Interviewer: The target is a putative pre-16S rRNA nuclease from an unclassified Ferrovum: MPEGTLLAFDYGLRFTGIAIGELALRTARPLETIETKNYSECLNLANMIVREWDPVLLVVGLPLDKEGNEQPLTEACRQFARDLESLTSIKSVLIDERYTSLEADLRMKERGLKVKDRMLTQHAEAAAIILQSYMESDVHE

The starting binder is a nanobody: QVQLQESGGGLVQAGGSLRLSCAASGSSSGFFRMGWYRQAPGKQREFVAISLRKNTLYAGSVKGRFTISRDNAKNTVYLQMNSLEPEDTAVYYCNVSQDGVHYWGQGTQVTVSA

A model of the two together, with the target as the first chain:
């Protein structure tokens, strides 16, 4: 079983959620939410967070519609993944994130978070679901 | 429940110095991010400085004049502001994060007179 810290990103046009996990434990938790409005500042802060944790892999959510077709945000997420890999020199992978927003809300209800707090943490919880999905896949075993 | 107590604001003449502090309570595990934002009259709130565990980031407008530091044992973040200019006049807000949730202080006024 591979070891190391992973970071996952739920990139959005207004907010980017970030989660952290450990491969050996197969667990993920929300870490941070940053504003996306200023793209270069978003990348710089993401890079700073990457340097804080020195992850072995970056995981970026890839939004698709329910049929698996690309959406306007899809290419923005691919570009974010490429830019982050270039800036950090750490490999990034893209993970299908269909239905992650609904699952994030359900997981926050399981944690007992109030509706207001769920709206504030939605992006970081979505990133945690993305990371959990990656770690539970068979692609890296 | 996270609570923030800001202090250290006030009136100072240009070229002077102030030190802001923000004590955070209500978290047993500490905070990942602690930082400062400011909002001048008629302007949007803007980033000033952020401290993570090992790294800091500063807005270009405060480069070399402001220093952020933190005391993790006290969950307190500080902003040392030197060589203050009238353009630094604003309400300064403390911001901390835990598990993706951001908390904001009520703000402290900093006024720099010519």

Where do they meet?

Designer: Along the target's strand around Glu32 and its helix carrying Met48, Glu52 and Trp53. Numbering is sequential, and every replacement is in the nanobody. All structures and binding outcomes here are computed, with no measurements behind them.

Interviewer: Arg33 in CDR1 and Arg53 in CDR2 form salt bridges with target Glu32 and Glu52, respectively. Does Arg33→His with Arg53→Asp compromise recognition?

Designer: Yes, severely, the prediction says. No reliable complex emerges, plausibly because both positive charges facing glutamates are gone.

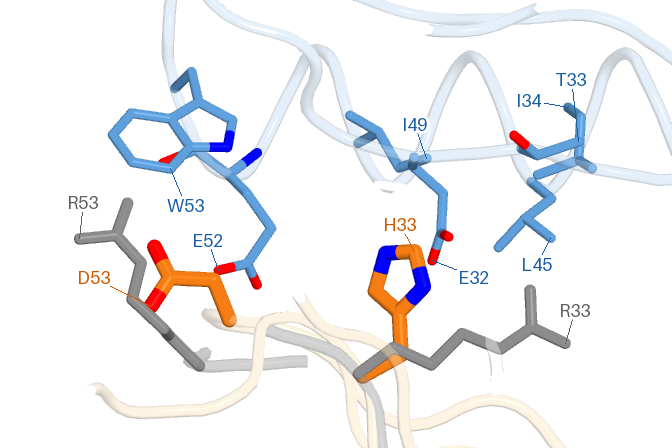
Arg33→His and Arg53→Asp overlaid on the earlier pose near target Glu32 and Glu52, with old side chains gray, new ones orange and target residues blue. These views use one predicted model apiece and draw its polar contacts as dashes; the text counts only contacts that most of the models share.

Interviewer: Leu52 rests against target Met48, Ile49 and Glu52; Gly100 in CDR3 hydrogen-bonds to target Leu31 and Thr33 through its backbone. Explain what Leu52→Tyr with Gly100→Tyr does.

Designer: It greatly impairs predicted binding. The mutant has no dependable placement; either ring might crowd the interface.

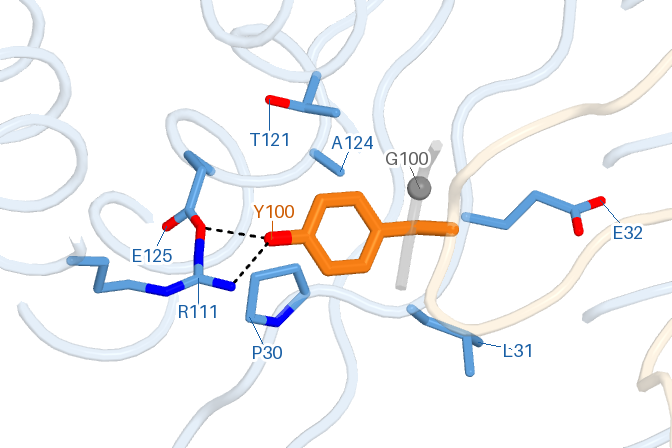
Gly100→Tyr near target Pro30, Leu31 and Thr121.

Interviewer: Lys54 touches target Glu52, and Asp99 pairs with target Arg29. Should Lys54→Asn with Asp99→Val go into affinity maturation?

Designer: No, it seems to undermine modelled binding badly. Docking becomes uncertain. Valine cannot keep the salt bridge, though either replacement could be responsible.

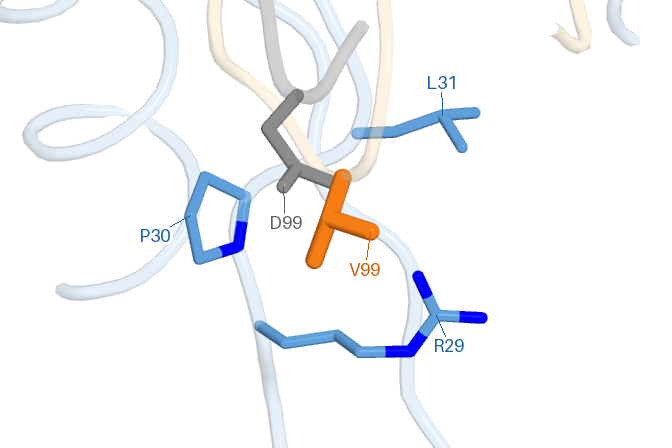
Asp99→Val beside target Arg29.

Interviewer: Arg53 contacts target Glu52 and Trp53; His102 hydrogen-bonds to target Glu32 and Thr33. Does Arg53→Pro with His102→Arg compromise recognition?

Designer: Yes, predicted recognition falls sharply, leaving no trustworthy arrangement. Proline may distort CDR2, or arginine may fit poorly beside the strand.

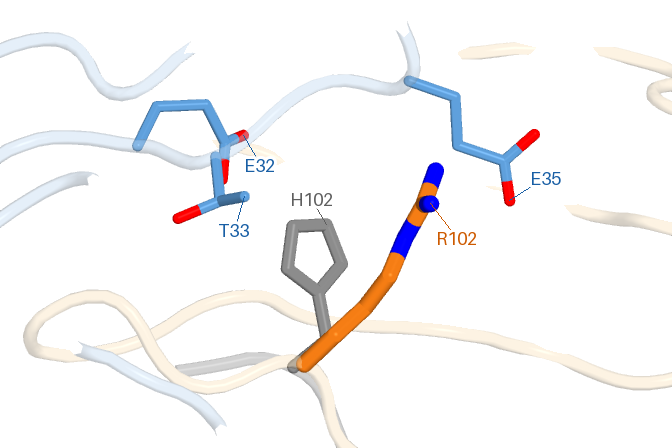
His102→Arg overlaid on the earlier pose near target Glu32 and Thr33.

Interviewer: Lys54 lies against target Glu52, while Thr56 only grazes target Met48. What does Lys54→Ser with Thr56→Arg do?

Designer: It heavily impairs computed binding, and the mutant finds no clear orientation. The original contacts don't explain so large a loss.

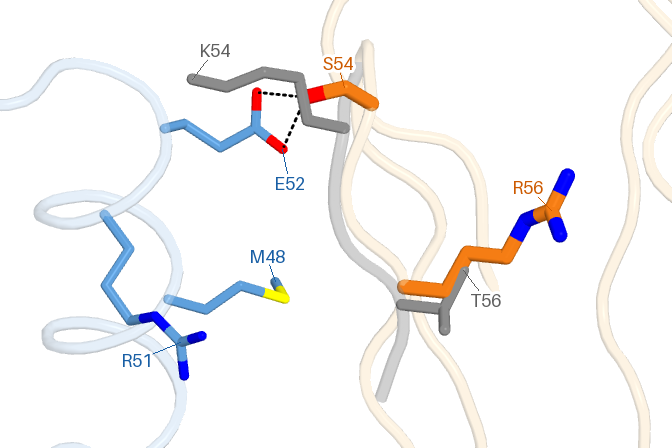
Lys54→Ser and Thr56→Arg near target Met48, Arg51 and Glu52.

Interviewer: Phe32 nestles among target Leu31, Glu32, Ile49 and Trp53, and Asp99 pairs with target Arg29. Should Phe32→Arg with Asp99→Asn go forward?

Designer: No, expected binding is far weaker, with no convincing complex. Putting charge in a largely hydrophobic patch could hurt, as could losing the salt bridge.

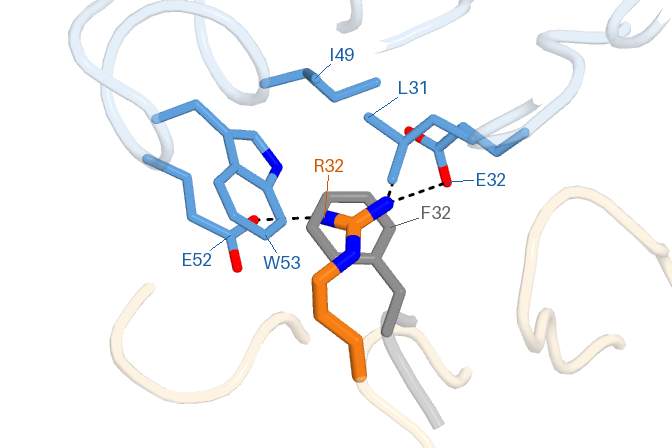
Phe32→Arg among target Leu31, Ile49 and Trp53.

Interviewer: Does Phe32→Tyr, in that same patch, compromise recognition?

Designer: No, predicted recognition improves greatly, and this becomes the working design. The ring keeps its neighbours and gains hydrogen bonds to target Glu52 and Trp53, although binder Leu52 loses touch with target Ile49. The hydroxyl probably satisfies the patch's polar rim while the ring preserves packing.

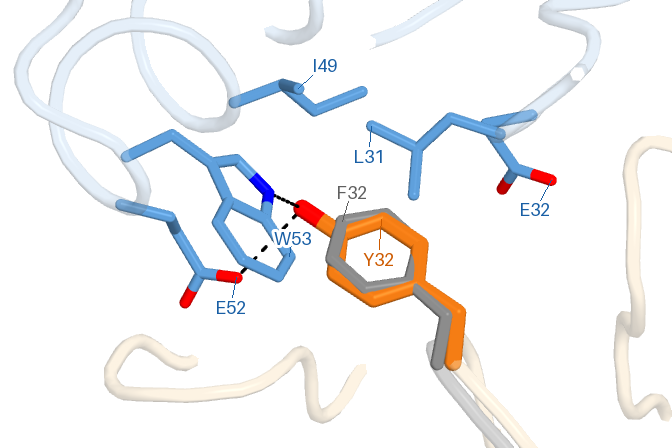
Phe32→Tyr near target Leu31, Glu52 and Trp53.

Interviewer: Arg33 pairs with target Glu32, and Leu52 now touches target Met48 and Glu52. Explain the effect of Arg33→Asn with Leu52→Phe.

Designer: It strongly impairs modelled binding. No clear binding mode remains, perhaps through lost charge, added bulk or both.

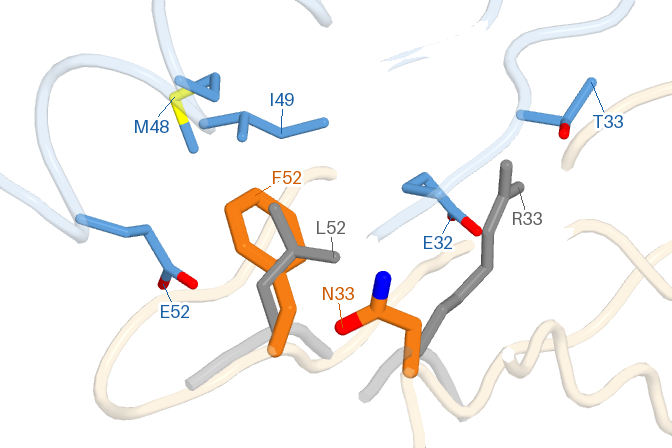
Leu52→Phe and Arg33→Asn overlaid on the earlier pose near target Met48 and Glu32.

Interviewer: In CDR2, Ile50 just brushes target Leu45, while Asn55 touches target Met48 and hydrogen-bonds to target Glu52. Should Ile50→Trp with Asn55→Asp go forward?

Designer: Yes, it seems to boost predicted binding, and both join the working design. Trp50 spreads across target Glu32, Ile34, Leu45, Met48 and Ile49. Asp55 keeps the methionine contact and trades its hydrogen bonds for a salt bridge with target Arg51.

The nanobody's framework also engages: Tyr37 and Arg45 reach target Glu35, and Phe47 reaches target Glu41. Meanwhile binder Tyr32 leaves target Glu32, and binder Arg53 loses its backbone-mediated bonds with target Glu52. Broader hydrophobic coverage and the new charge pairs may both help; neither replacement can claim the gain alone.

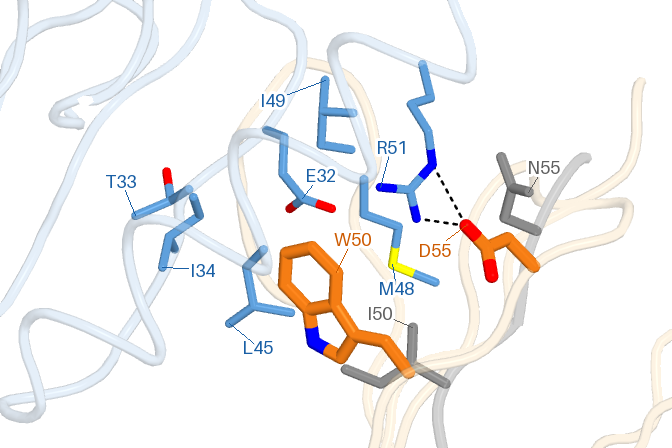
Ile50→Trp and Asn55→Asp near target Ile34, Leu45, Met48 and Arg51.

Interviewer: Leu52 still leans on target Met48 and Glu52. Does Leu52→His compromise recognition?

Designer: Yes, computed recognition declines. Histidine touches the same residues, so contacts alone don't explain it; a polar ring may suit methionine less well than leucine does.

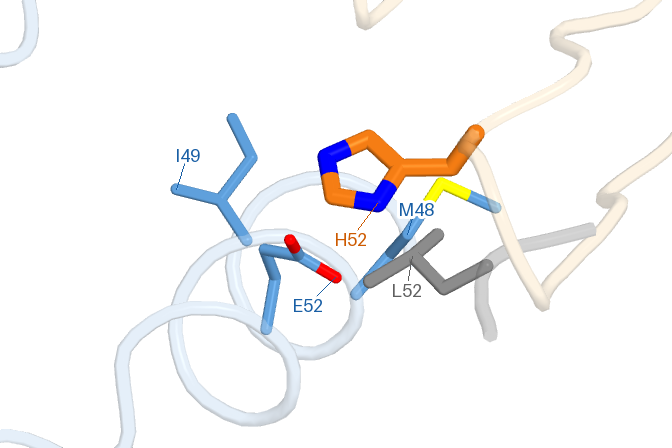
Leu52→His beside target Met48 and Glu52.

Interviewer: Arg33 retains its salt bridge with target Glu32. What does Arg33→Leu do?

Designer: It drastically impairs predicted binding, and the complex is no longer well defined. This isolates the arginine: its charge pairing probably anchors the interface, consistent with the histidine and asparagine mutants.

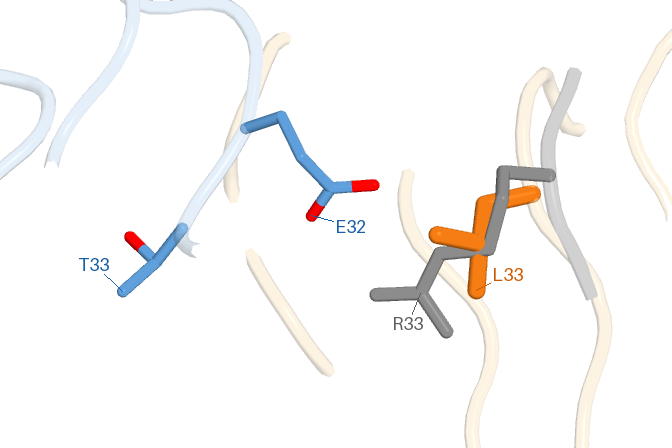
Arg33→Leu overlaid on the earlier pose near target Glu32.

Interviewer: Ser97 in CDR3 hydrogen-bonds to target Glu32, Arg33's partner. Should Arg33→Gly with Ser97→Arg go forward?

Designer: No, it seems to undermine modelled binding severely, with no settled placement. Apparently an arginine at this other position cannot stand in for the original pair.

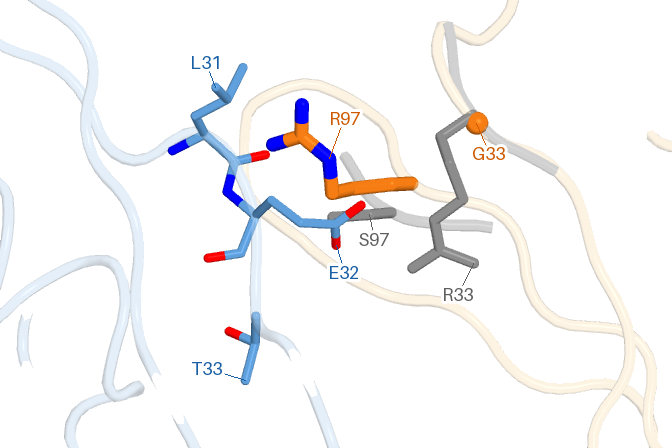
Ser97→Arg and Arg33→Gly overlaid on the earlier pose near target Glu32.

Interviewer: Trp50 covers the patch around target Ile34 and Leu45, and Arg33 pairs with target Glu32. Does Arg33→Asn with Trp50→Lys compromise recognition?

Designer: Yes, heavily, in the prediction. The mutant lacks a credible fit, presumably because it gives up both the salt bridge and aromatic packing.

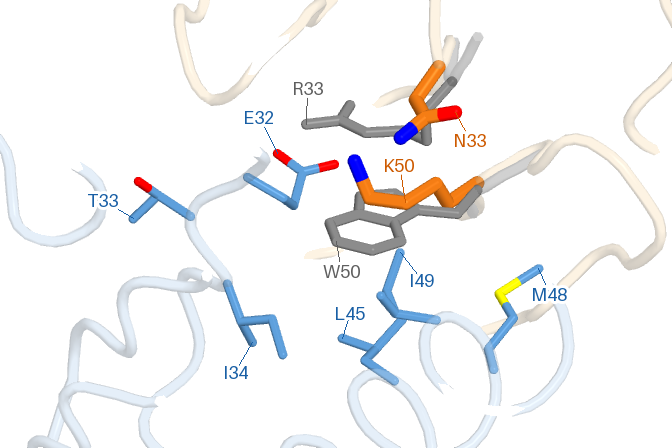
Trp50→Lys and Arg33→Asn overlaid on the earlier pose near target Glu32, Ile34 and Leu45.

Interviewer: Explain what Trp50→Lys does alone, over that same patch.

Designer: It sharply impairs expected binding. Docking is unreliable even with Arg33 intact. Isoleucine was tolerated here, so the mostly hydrophobic surface probably disfavors a charged side chain.

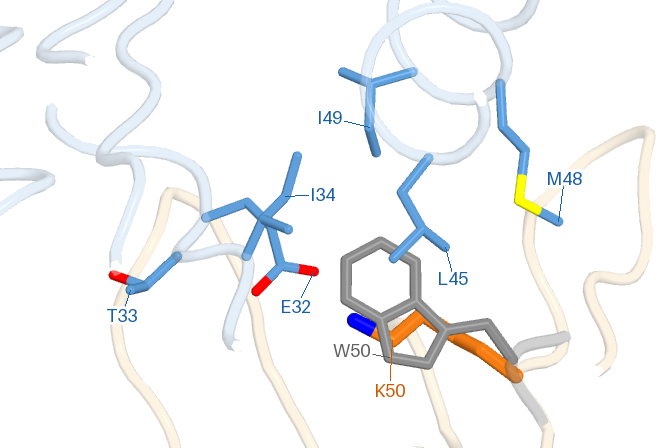
Trp50→Lys overlaid on the earlier pose near target Ile34, Leu45 and Ile49.

Interviewer: Val101 in CDR3 has no persistent target contact at this stage. Should Val101→Ser go forward?

Designer: It's optional; predicted binding seems about the same. Serine makes no lasting contact either, which probably explains the tolerance. The working design keeps valine.

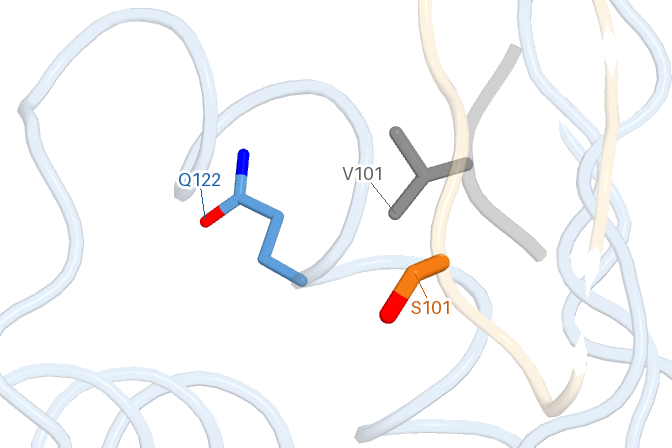
Val101→Ser near target Gln122.

Interviewer: Arg53 retains a salt bridge with target Glu52, while His102 touches target Thr33 and hydrogen-bonds to its backbone. Does Arg53→Lys with His102→Gln compromise recognition?

Designer: No, predicted recognition improves, and both are kept. Lys53 holds no consistent contact, and Gln102 only skims target Glu32, Thr33 and Leu120. These contacts don't explain the gain, and the replacements' contributions can't be separated.

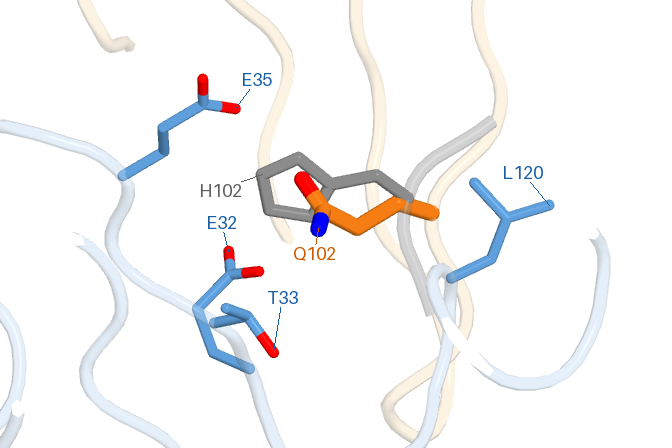
His102→Gln near target Glu32, Thr33 and Leu120.

Interviewer: Which design is best overall?

Designer: That one, carrying Phe32→Tyr, Ile50→Trp, Arg53→Lys, Asn55→Asp and His102→Gln. It has a confidently modelled interface and far better predicted binding than the start: QVQLQESGGGLVQAGGSLRLSCAASGSSSGFYRMGWYRQAPGKQREFVAWSLKKDTLYAGSVKGRFTISRDNAKNTVYLQMNSLEPEDTAVYYCNVSQDGVQYWGQGTQVTVSA

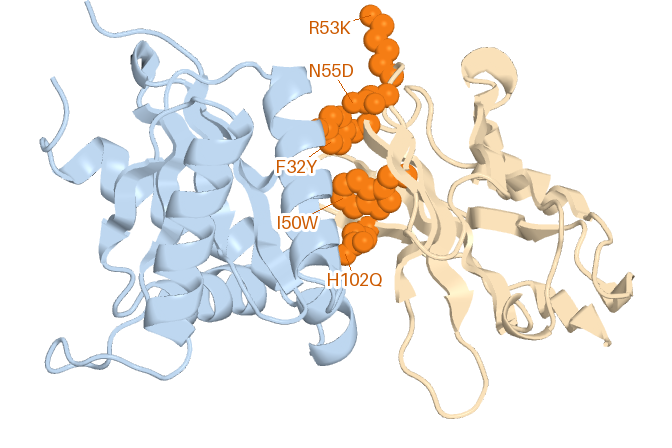
The final complex, with the target pale blue, the binder pale orange and changed side chains as orange spheres.

Interviewer: What does this target want from a binder?

Designer: The predictions favor a hydrophobic centre bordered by matched charges. In the centre, they favor binder Tyr32 packing and hydrogen-bonding against target Trp53, a broad aromatic at binder position 50 over target Ile34, Leu45 and Ile49, and binder Leu52 against target Met48.

They favor keeping binder Arg33 and Ser97 on target Glu32. Binder Asp55 and Asp99 complement target Arg51 and Arg29, and Gly100 pairs with the target's strand backbone, although those positions and Ser97 were never changed alone. The framework extends the interface around target Glu35 and Glu41, while binder position 101 tolerates serine.

They disfavor removing Arg33 or putting lysine at position 50, and, less strongly, histidine at position 52.